Editing a nanobody against Cas2

The starting design was a nanobody modelled against the strands of its target, the CRISPR-associated endoribonuclease Cas2 from Chondromyces crocatus, with its CDR loops and part of its framework in contact. Every structure and outcome here is a computed prediction, untested by experiment.

Target sequence: MENPVNDRPRKPWKAERPGAALGRSEPGPAHLLAIFDVSDDRARRKLTELCKDYGLTRFQWSAFEGQLTRNRREELFDRGKRLLDDAVGGGRFFIVGIGAREQAESLRLDTPGRPAPAPKEGP

Starting nanobody: QVQLQESGGGLVQAGGSLRLSCVASGRLSDETVMVWFRQAPGKERKFVAAIFLQYTSYAESVKGRFTISRDNAKNTVHLQMNSLKPEDTAVYYCHSFDVSTNENYWGKGTQVTVSS

Here is the predicted structure of the unmutated complex.
């Protein structure tokens, strides 16, 4: 597997010249993915509703896409962090920009949350 | 350091199919987003498809015709392109972005030419 440094290996993404090619003046933000990996059912439901409240569209079970301003992206992330820090078993939450410029503003959380109590048992 | 190498491009008639591959040398974490972009002459580089974890996303212009997939054992990402149209003609670039380190890498691109 190679990392063919595309014409100029910018150091990690900041090296790309996104302003000229990828729309420093682009209308609207590029695609965002909001993805979470959470085993706590209650936290998962709250994250789902949170993403919907921010206008994102679900495209898979725990995955949303859409466009957010930088401030709303950070706000969504902060609220998601609070939910996951309180979730049994924690989880991961990602807000990923698609495009070289948008990727530099991606956000990542991996938290242990609250300890898992007992395993779930069906009735 | 990660290096990306695309392959599978070429000349194909409209309605045909191509399968692009992108092989990563070096370690990609499981929190790496793999993306295909394309760039037609004189145009901006445009998003085509992305895969992160088990989730995939597509540009509207390729939904239903293109499929992105990942083989983690081989550090390879594929783009199956069906029902190709002349407007799909472009250089296709593989891109990786590791969300945990903010490192990203670009392949050198592979030319796809769809003749009418």
């Amino acid at each position: 597997m190679e990392n063919p440094v595309n014409d100029r290996p910018r150091k990690p993404w900041k090296a790309e010249r996104p302003g000229a090619a990828l729309g420093r003046s682009e209308p609207g933000p590029a695609h965002l993915l909001a993805i979470f990996d959470v085993s706590d059912d209650r936290a998962r439901r709250k994250l789902t509703e949170l993403c919907k409240d921010y206008g994102l569209t679900r495209f898979q079970w725990s995955a949303f896409e859409g466009q957010l301003t930088r401030n709303r992206r950070e706000e969504l992330f902060d609220r998601g962090k609070r939910l996951l820090d309180d979730a049994v078993g924690g989880g991961r939450f990602f807000i990923v920009g698609i495009g070289a410029r948008e990727q530099a503003e991606s956000l990542r959380l991996d938290t242990p949350g609250r300890p898992a109590p007992a395993p779930k048992e069906g009735p | 350091q990660v290096q990306l190498q695309e392959s599978g491009g070429g000349l194909v008639q409209a309605g045909g199919s191509l399968r692009l591959s992108c092989v990563a040398s070096g370690r990609l974490s499981d929190e790496t987003v793999m993306v295909w972009f394309r760039q037609a002459p004189g145009k901006e580089r445009k998003f085509v498809a992305a895969i992160f974890l088990q989730y995939t996303s597509y540009a509207e212009s390729v939904k239903g015709r293109f499929t992105i997939s990942r083989d983690n054992a081989k550090n390879t990402v594929h783009l199956q392109m069906n029902s190709l149209k002349p407007e799909d003609t472009a250089v296709y670039y593989c891109h990786s972005f590791d969300v945990s380190t903010n490192e990203n890498y670009w392949g050198k691109g592979t030319q796809v030419t769809v003749s009418s």

Residues are numbered sequentially along each chain, without an antibody numbering scheme. In the binder's CDR1, Glu31 formed salt bridges with target Arg92 and Arg108. In CDR2, Phe52 lay against target Ile35, Phe94 and Val96, while Tyr55 reached the region around target Gln60. CDR3 rested on target Gln103, Ser106 and Arg108, and framework Phe47 met target His31 and Ile98. Each variant was made from, and compared with, the best design so far, called the parent. All edits were to the binder.

1. Glu31Asn, in CDR1, had a strongly negative predicted effect. Besides pairing with target Arg92 and Arg108, the glutamate had rested against target Phe94. With the shorter, neutral asparagine, the nanobody could not be placed reliably, which suggested that the charge pairing helped anchor it.

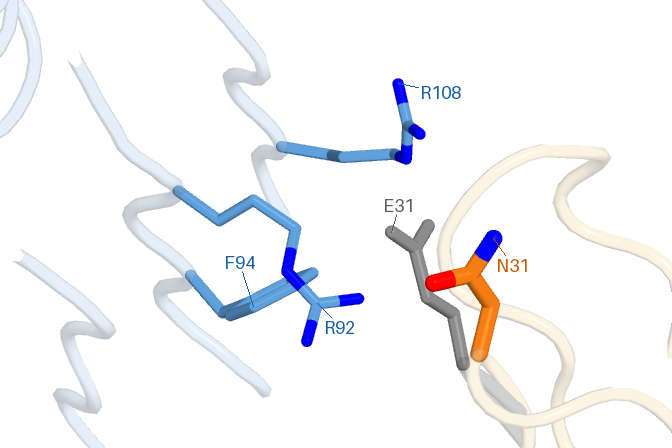
Glu31Asn is laid onto the parent's pose, with the old side chain gray, the new one orange, and target Arg92, Phe94 and Arg108 blue. These views use one predicted model apiece and draw its polar contacts as dashes; a bond that most other predictions lack is treated as absent in the text.

2. For Glu31Pro, the predicted effect was also strongly negative, and no dependable complex emerged. Proline offers the target arginines no charge, and its ring may also have constrained the loop.

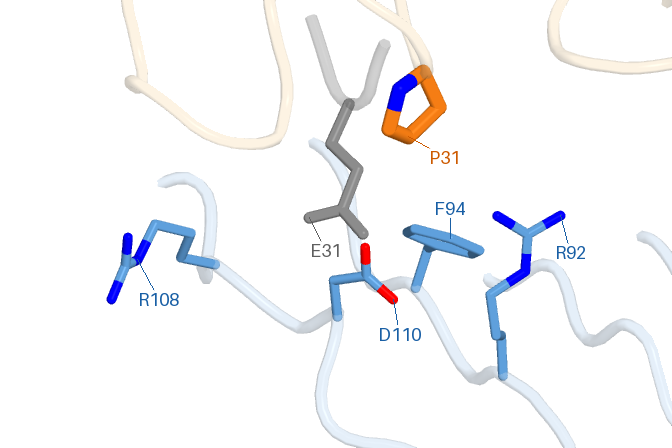
Glu31Pro is shown with target Arg92, Phe94, Arg108 and Asp110.

3. Ala50Lys in CDR2 came with Val99Ala in CDR3, and the prediction was sharply negative. Ala50 had grazed target Ile98, and Val99 had leaned on target Arg108. The variant's placement was uncertain. A long, charged lysine may have fitted poorly beside a hydrophobic residue, or trimming the valine may have cost packing, but the edits were not separated.

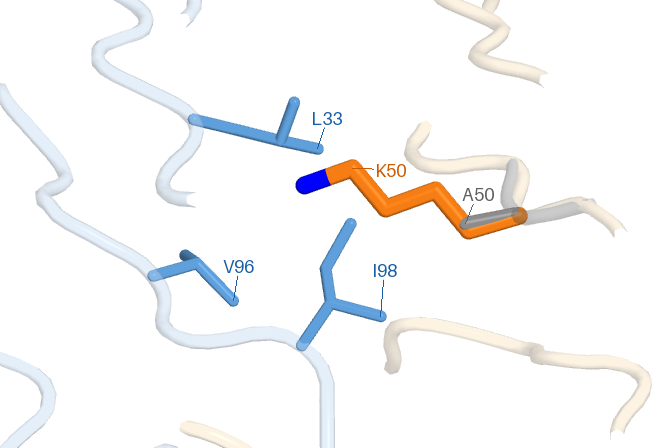
Ala50Lys is overlaid on the parent's pose beside target Leu33, Val96 and Ile98.

4. Glu31Gln gave a large negative predicted effect, again without a trustworthy pose. Glutamine keeps nearly the size and shape of glutamate and can form hydrogen bonds, but it is neutral. That pointed to charge as what target Arg92 and Arg108 favored.

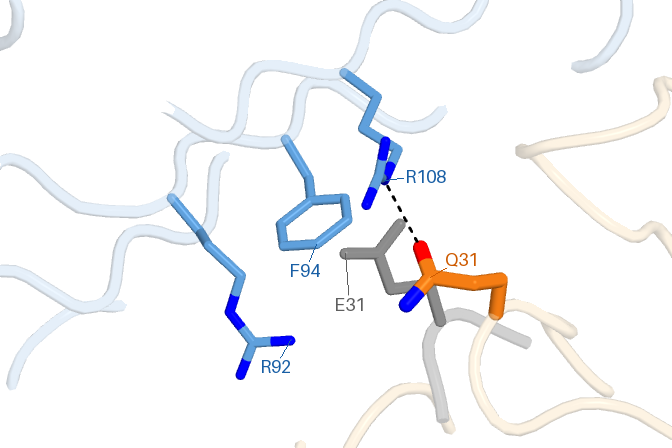
Glu31Gln appears with target Arg92, Phe94 and Arg108.

5. With Thr56Ala, in CDR2, the predicted effect was positive. Threonine had hydrogen-bonded to target Gln60, whereas alanine only brushed target Phe59 and Gln60. The pose shifted, and binder Tyr55 lost contact with target Ser62. These losses did not explain the gain, though a smaller side chain may have let the loop settle differently. This variant became the parent.

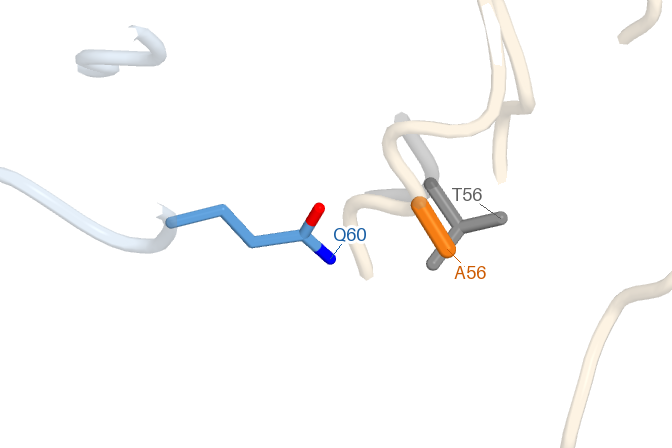
Thr56Ala is shown beside target Gln60.

6. Glu31Asp in CDR1 and Phe97Leu in CDR3 were together about neutral in the prediction. Aspartate kept the salt bridge to target Arg108 but not to Arg92. Leucine lay against target Ala104, whereas phenylalanine had covered target Gln103 and Ser106. Elsewhere, binder Val35 gained contact with target Ile98, and binder Val99 and Asn102 with target Ser106, while binder His95 lost its hydrogen bond to target Gln103. Gains and losses may have cancelled, and the parent was kept.

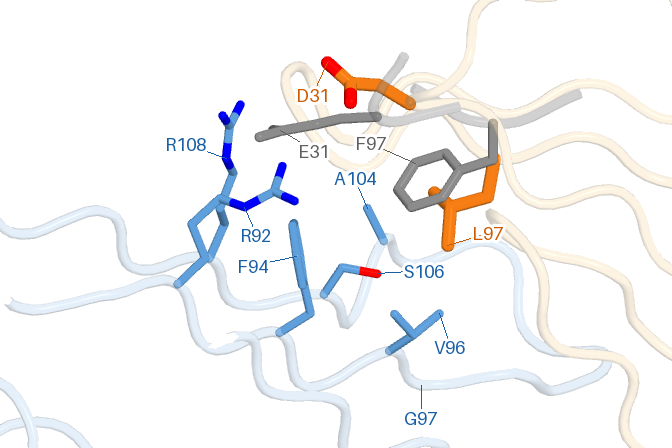
Glu31Asp and Phe97Leu appear with target Arg92, Phe94, Ala104, Ser106 and Arg108.

7. Pairing Leu53Val with Tyr55Asn, both in CDR2, had a negative predicted effect. Leucine had touched target Phe94, but valine found no lasting partner. Asparagine retained the tyrosine's contacts with target Ile35, Gln60 and Ala63 but lost Phe59, and the pose moved. The shorter side chains probably covered this surface less well, although neither edit could be blamed alone.

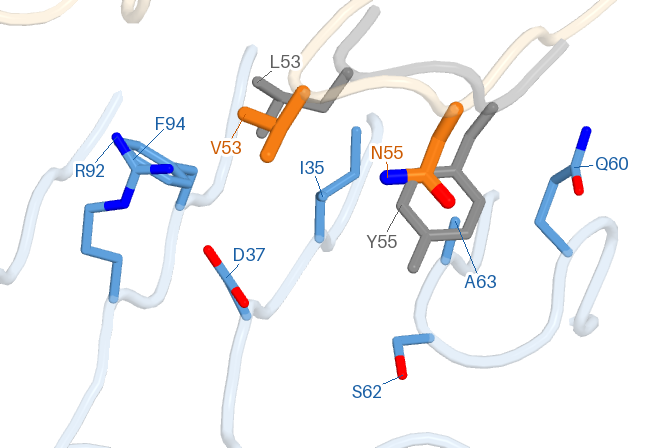
Leu53Val and Tyr55Asn are shown with target Ile35, Gln60, Ala63 and Phe94.

8. The predicted effect of Phe52Tyr in CDR2 with Asn102Tyr in CDR3 was strongly negative, leaving no reliable pose. Phe52 had occupied the hydrophobic patch of target Ile35, Phe94 and Val96, where an added hydroxyl might be costly to bury. Asn102 had made no persistent contact, but a bulky ring there could also have been responsible.

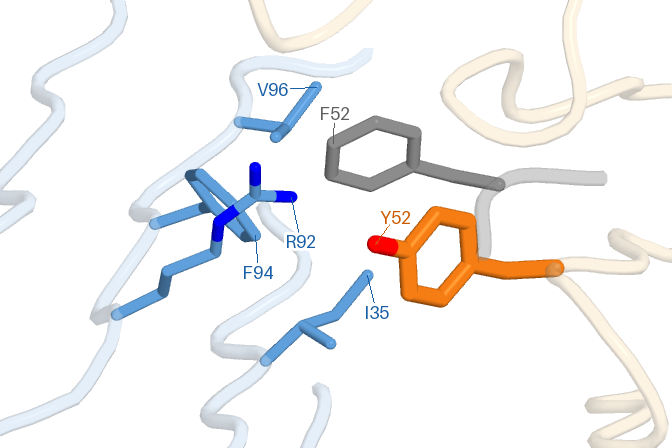
Phe52Tyr appears among target Ile35, Arg92, Phe94 and Val96.

9. Tyr55Thr, in CDR2, came out negative in the prediction. Threonine still met target Phe59 and Gln60 but no longer reached Ile35 or Ala63. A short, branched side chain seemed unable to span the site.

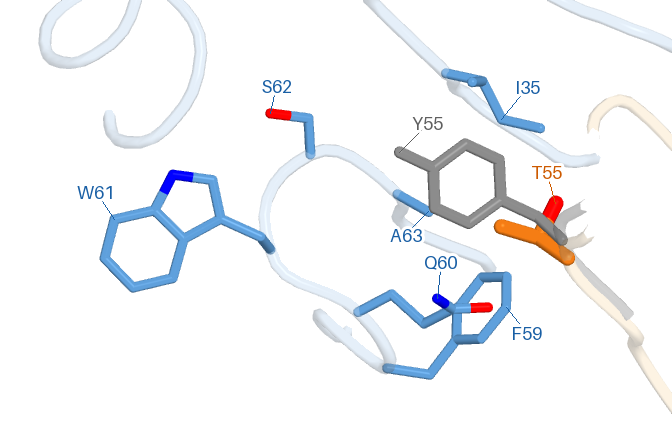
Tyr55Thr is shown with target Ile35, Phe59, Gln60 and Ala63.

10. At the same position, Tyr55Arg had a positive predicted effect. Arginine preserved the packing against target Ile35, Phe59, Gln60 and Ala63. It added hydrogen bonds to the backbone of target Phe36 and Trp61, and a salt bridge with target Asp37. Its long stem apparently did the work of the ring while its charged tip reached new polar partners. Binder Val99 also gained contact with target Phe94. The edit was carried forward alongside Thr56Ala.

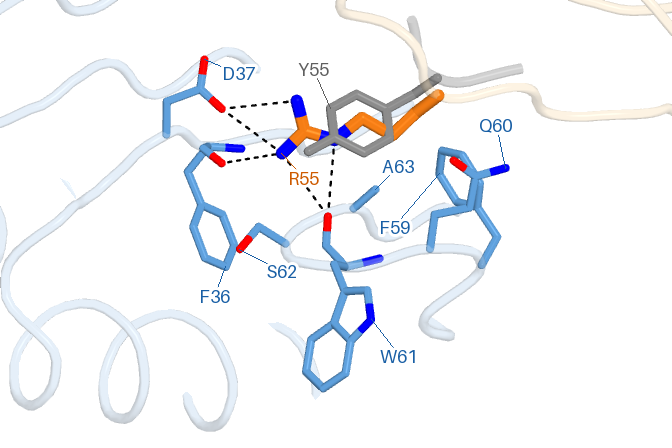
Tyr55Arg appears with target Phe36, Asp37, Phe59, Gln60, Trp61 and Ala63.

11. Glu31Asp, now alone, left the prediction essentially unchanged. Aspartate held the salt bridges to target Arg92 and Arg108 and avoided the glutamate's close approach to the like-charged target Asp110. However, binder Asp30 lost its bridge to target Arg92, and binder Val99 came away from target Phe94. Set beside asparagine, proline and glutamine, this suggested that charge mattered more than length here. The parent kept Glu31.

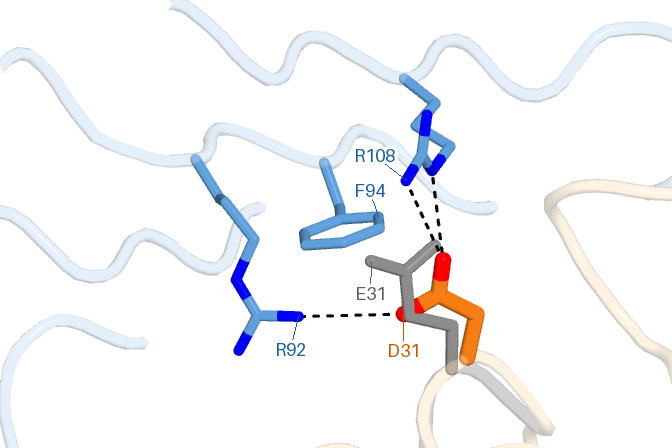
Glu31Asp is shown beside target Arg92, Phe94 and Arg108.

12. Ala50Ile, in CDR2, produced a large negative predicted effect. Alanine had lightly touched target Leu33 and Ile98, and with isoleucine the complex became uncertain. Since even a hydrophobic replacement fared badly, lack of room was a plausible cause, consistent with the earlier variant that put lysine here.

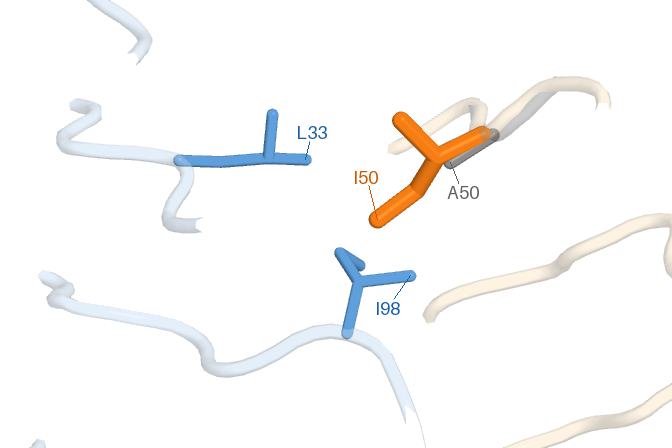
Ala50Ile is laid onto the parent's pose next to target Leu33 and Ile98.

13. For Phe97Arg, in CDR3, the predicted effect was heavily negative. The ring had rested on target Gln103 and Ser106, and arginine yielded no convincing placement. Leucine had been tolerated in a paired variant, so the position probably favored a nonpolar side chain without strictly needing a ring.

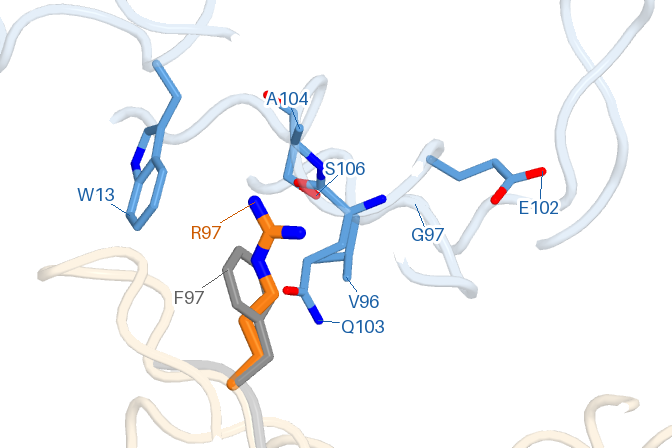
Phe97Arg is overlaid on the parent's pose with target Val96, Glu102, Gln103 and Ser106.

14. Arg55Leu, in CDR2, was predicted to have a strongly negative effect. Leucine kept contact with target Ile35 and Gln60 but lost Phe59 and Ala63, the backbone hydrogen bonds and the bridge to target Asp37. Binder Phe37 also left target Ile98. Hydrophobicity alone seemed a poor substitute for arginine's reach and polar tip.

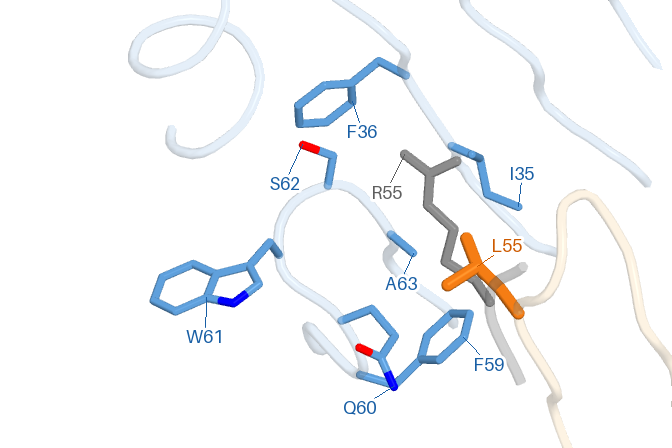
Arg55Leu appears with target Ile35, Phe36, Phe59, Gln60, Trp61 and Ala63.

15. Asn102Met, in CDR3, had a large negative predicted effect. Asparagine had lacked a stable partner, and methionine merely skimmed target Gln103 and Ala104. The losses lay elsewhere: binder Asp30 parted from target Arg92, binder Glu31 from target Phe94, and binder Ser57 from target Glu65. A larger residue here may have disturbed how the whole nanobody sat, which would also fit the variant containing Asn102Tyr.

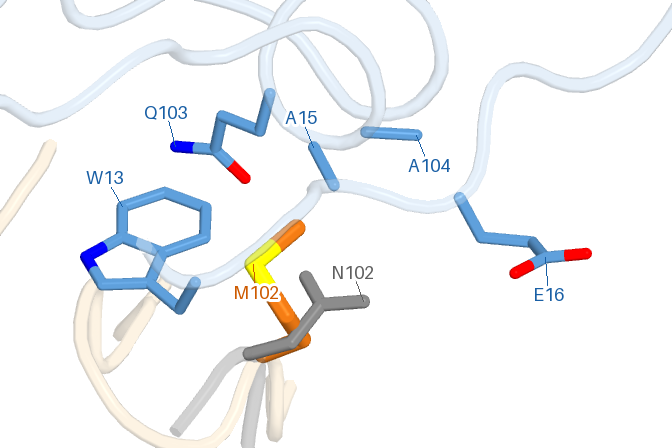
Asn102Met is shown with target Trp13, Gln103 and Ala104.

16. Val35Ile in CDR1 was combined with Tyr58His in CDR2, and the predicted effect was positive. Valine had packed against target Ile98, while isoleucine only grazed target Ile98 and Gln103. Histidine gave up the tyrosine's faint contact with target Glu65. Farther away, binder Glu31 gained packing against target Arg108 and the backbone of binder Ala56 hydrogen-bonded to target Gln60, though binder Phe37 lost target Gly99. Local contacts did not explain the benefit, which may have been indirect and could not be assigned to either edit. Both were carried forward.

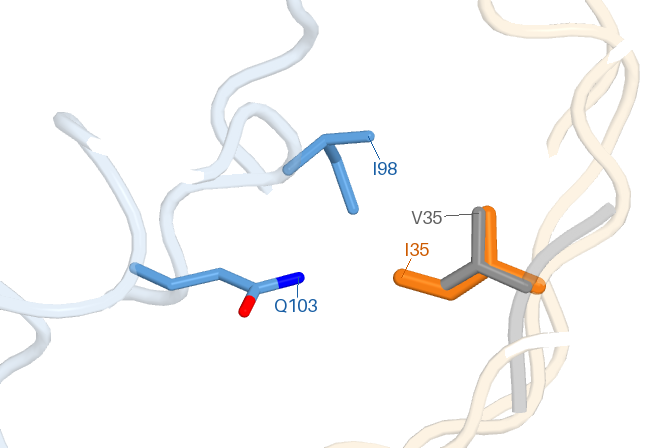
Val35Ile appears beside target Ile98 and Gln103.

17. With Phe52Val, in CDR2, the predicted effect was negative. The ring had spanned target Ile35, Phe94 and Val96, and valine scarcely reached the first of these. Binder Arg55 also lost its salt bridge with target Asp37. New contacts, including binder Ser57 against target Leu33, apparently did not make up for uncovering the hydrophobic patch, and the parent stood.

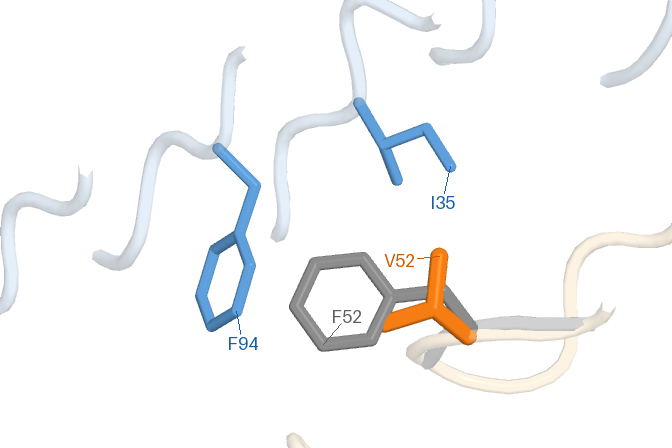
Phe52Val is shown with target Ile35 and Phe94, with the parent laid onto the variant's pose.

The best design overall was variant 16, carrying Val35Ile, Tyr55Arg, Thr56Ala and Tyr58His. It was predicted to be far better than the start, and its interface was modelled with confidence.

Final nanobody: QVQLQESGGGLVQAGGSLRLSCVASGRLSDETVMIWFRQAPGKERKFVAAIFLQRASHAESVKGRFTISRDNAKNTVHLQMNSLKPEDTAVYYCHSFDVSTNENYWGKGTQVTVSS

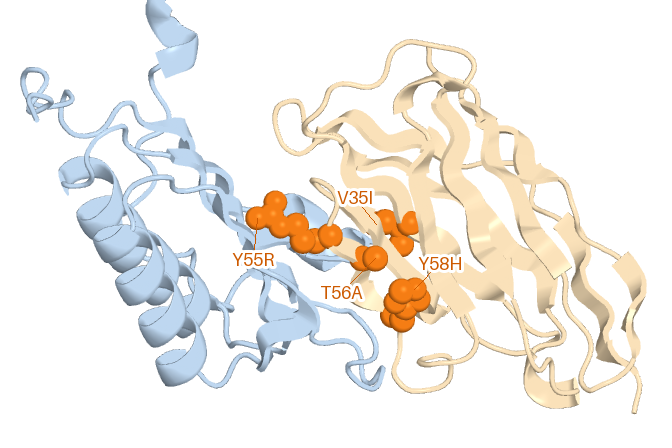
The whole final complex shows the target in pale blue, the binder in pale orange, and the side chains that differ from the start as orange spheres.

For this face of Cas2, the predictions favored a hydrophobic center flanked by complementary charges. In the center, binder Phe52 and Leu53 covered the patch around target Ile35 and Phe94, while framework Phe37 and Phe47 met target Ile98. On one flank, binder position 31 needed an acid, glutamate or aspartate, facing target Arg92 and Arg108. On the other, binder position 55 did best with arginine, long enough to pack and still reach target Asp37 and the nearby backbone. Alanine was preferred to threonine at binder position 56, and a nonpolar side chain suited position 97. The predictions argued against removing the binder's charge at 31, shortening its side chains at 52 or 55, placing arginine at 97, or adding bulk at 50 or 102, even though those last positions hardly touched the target.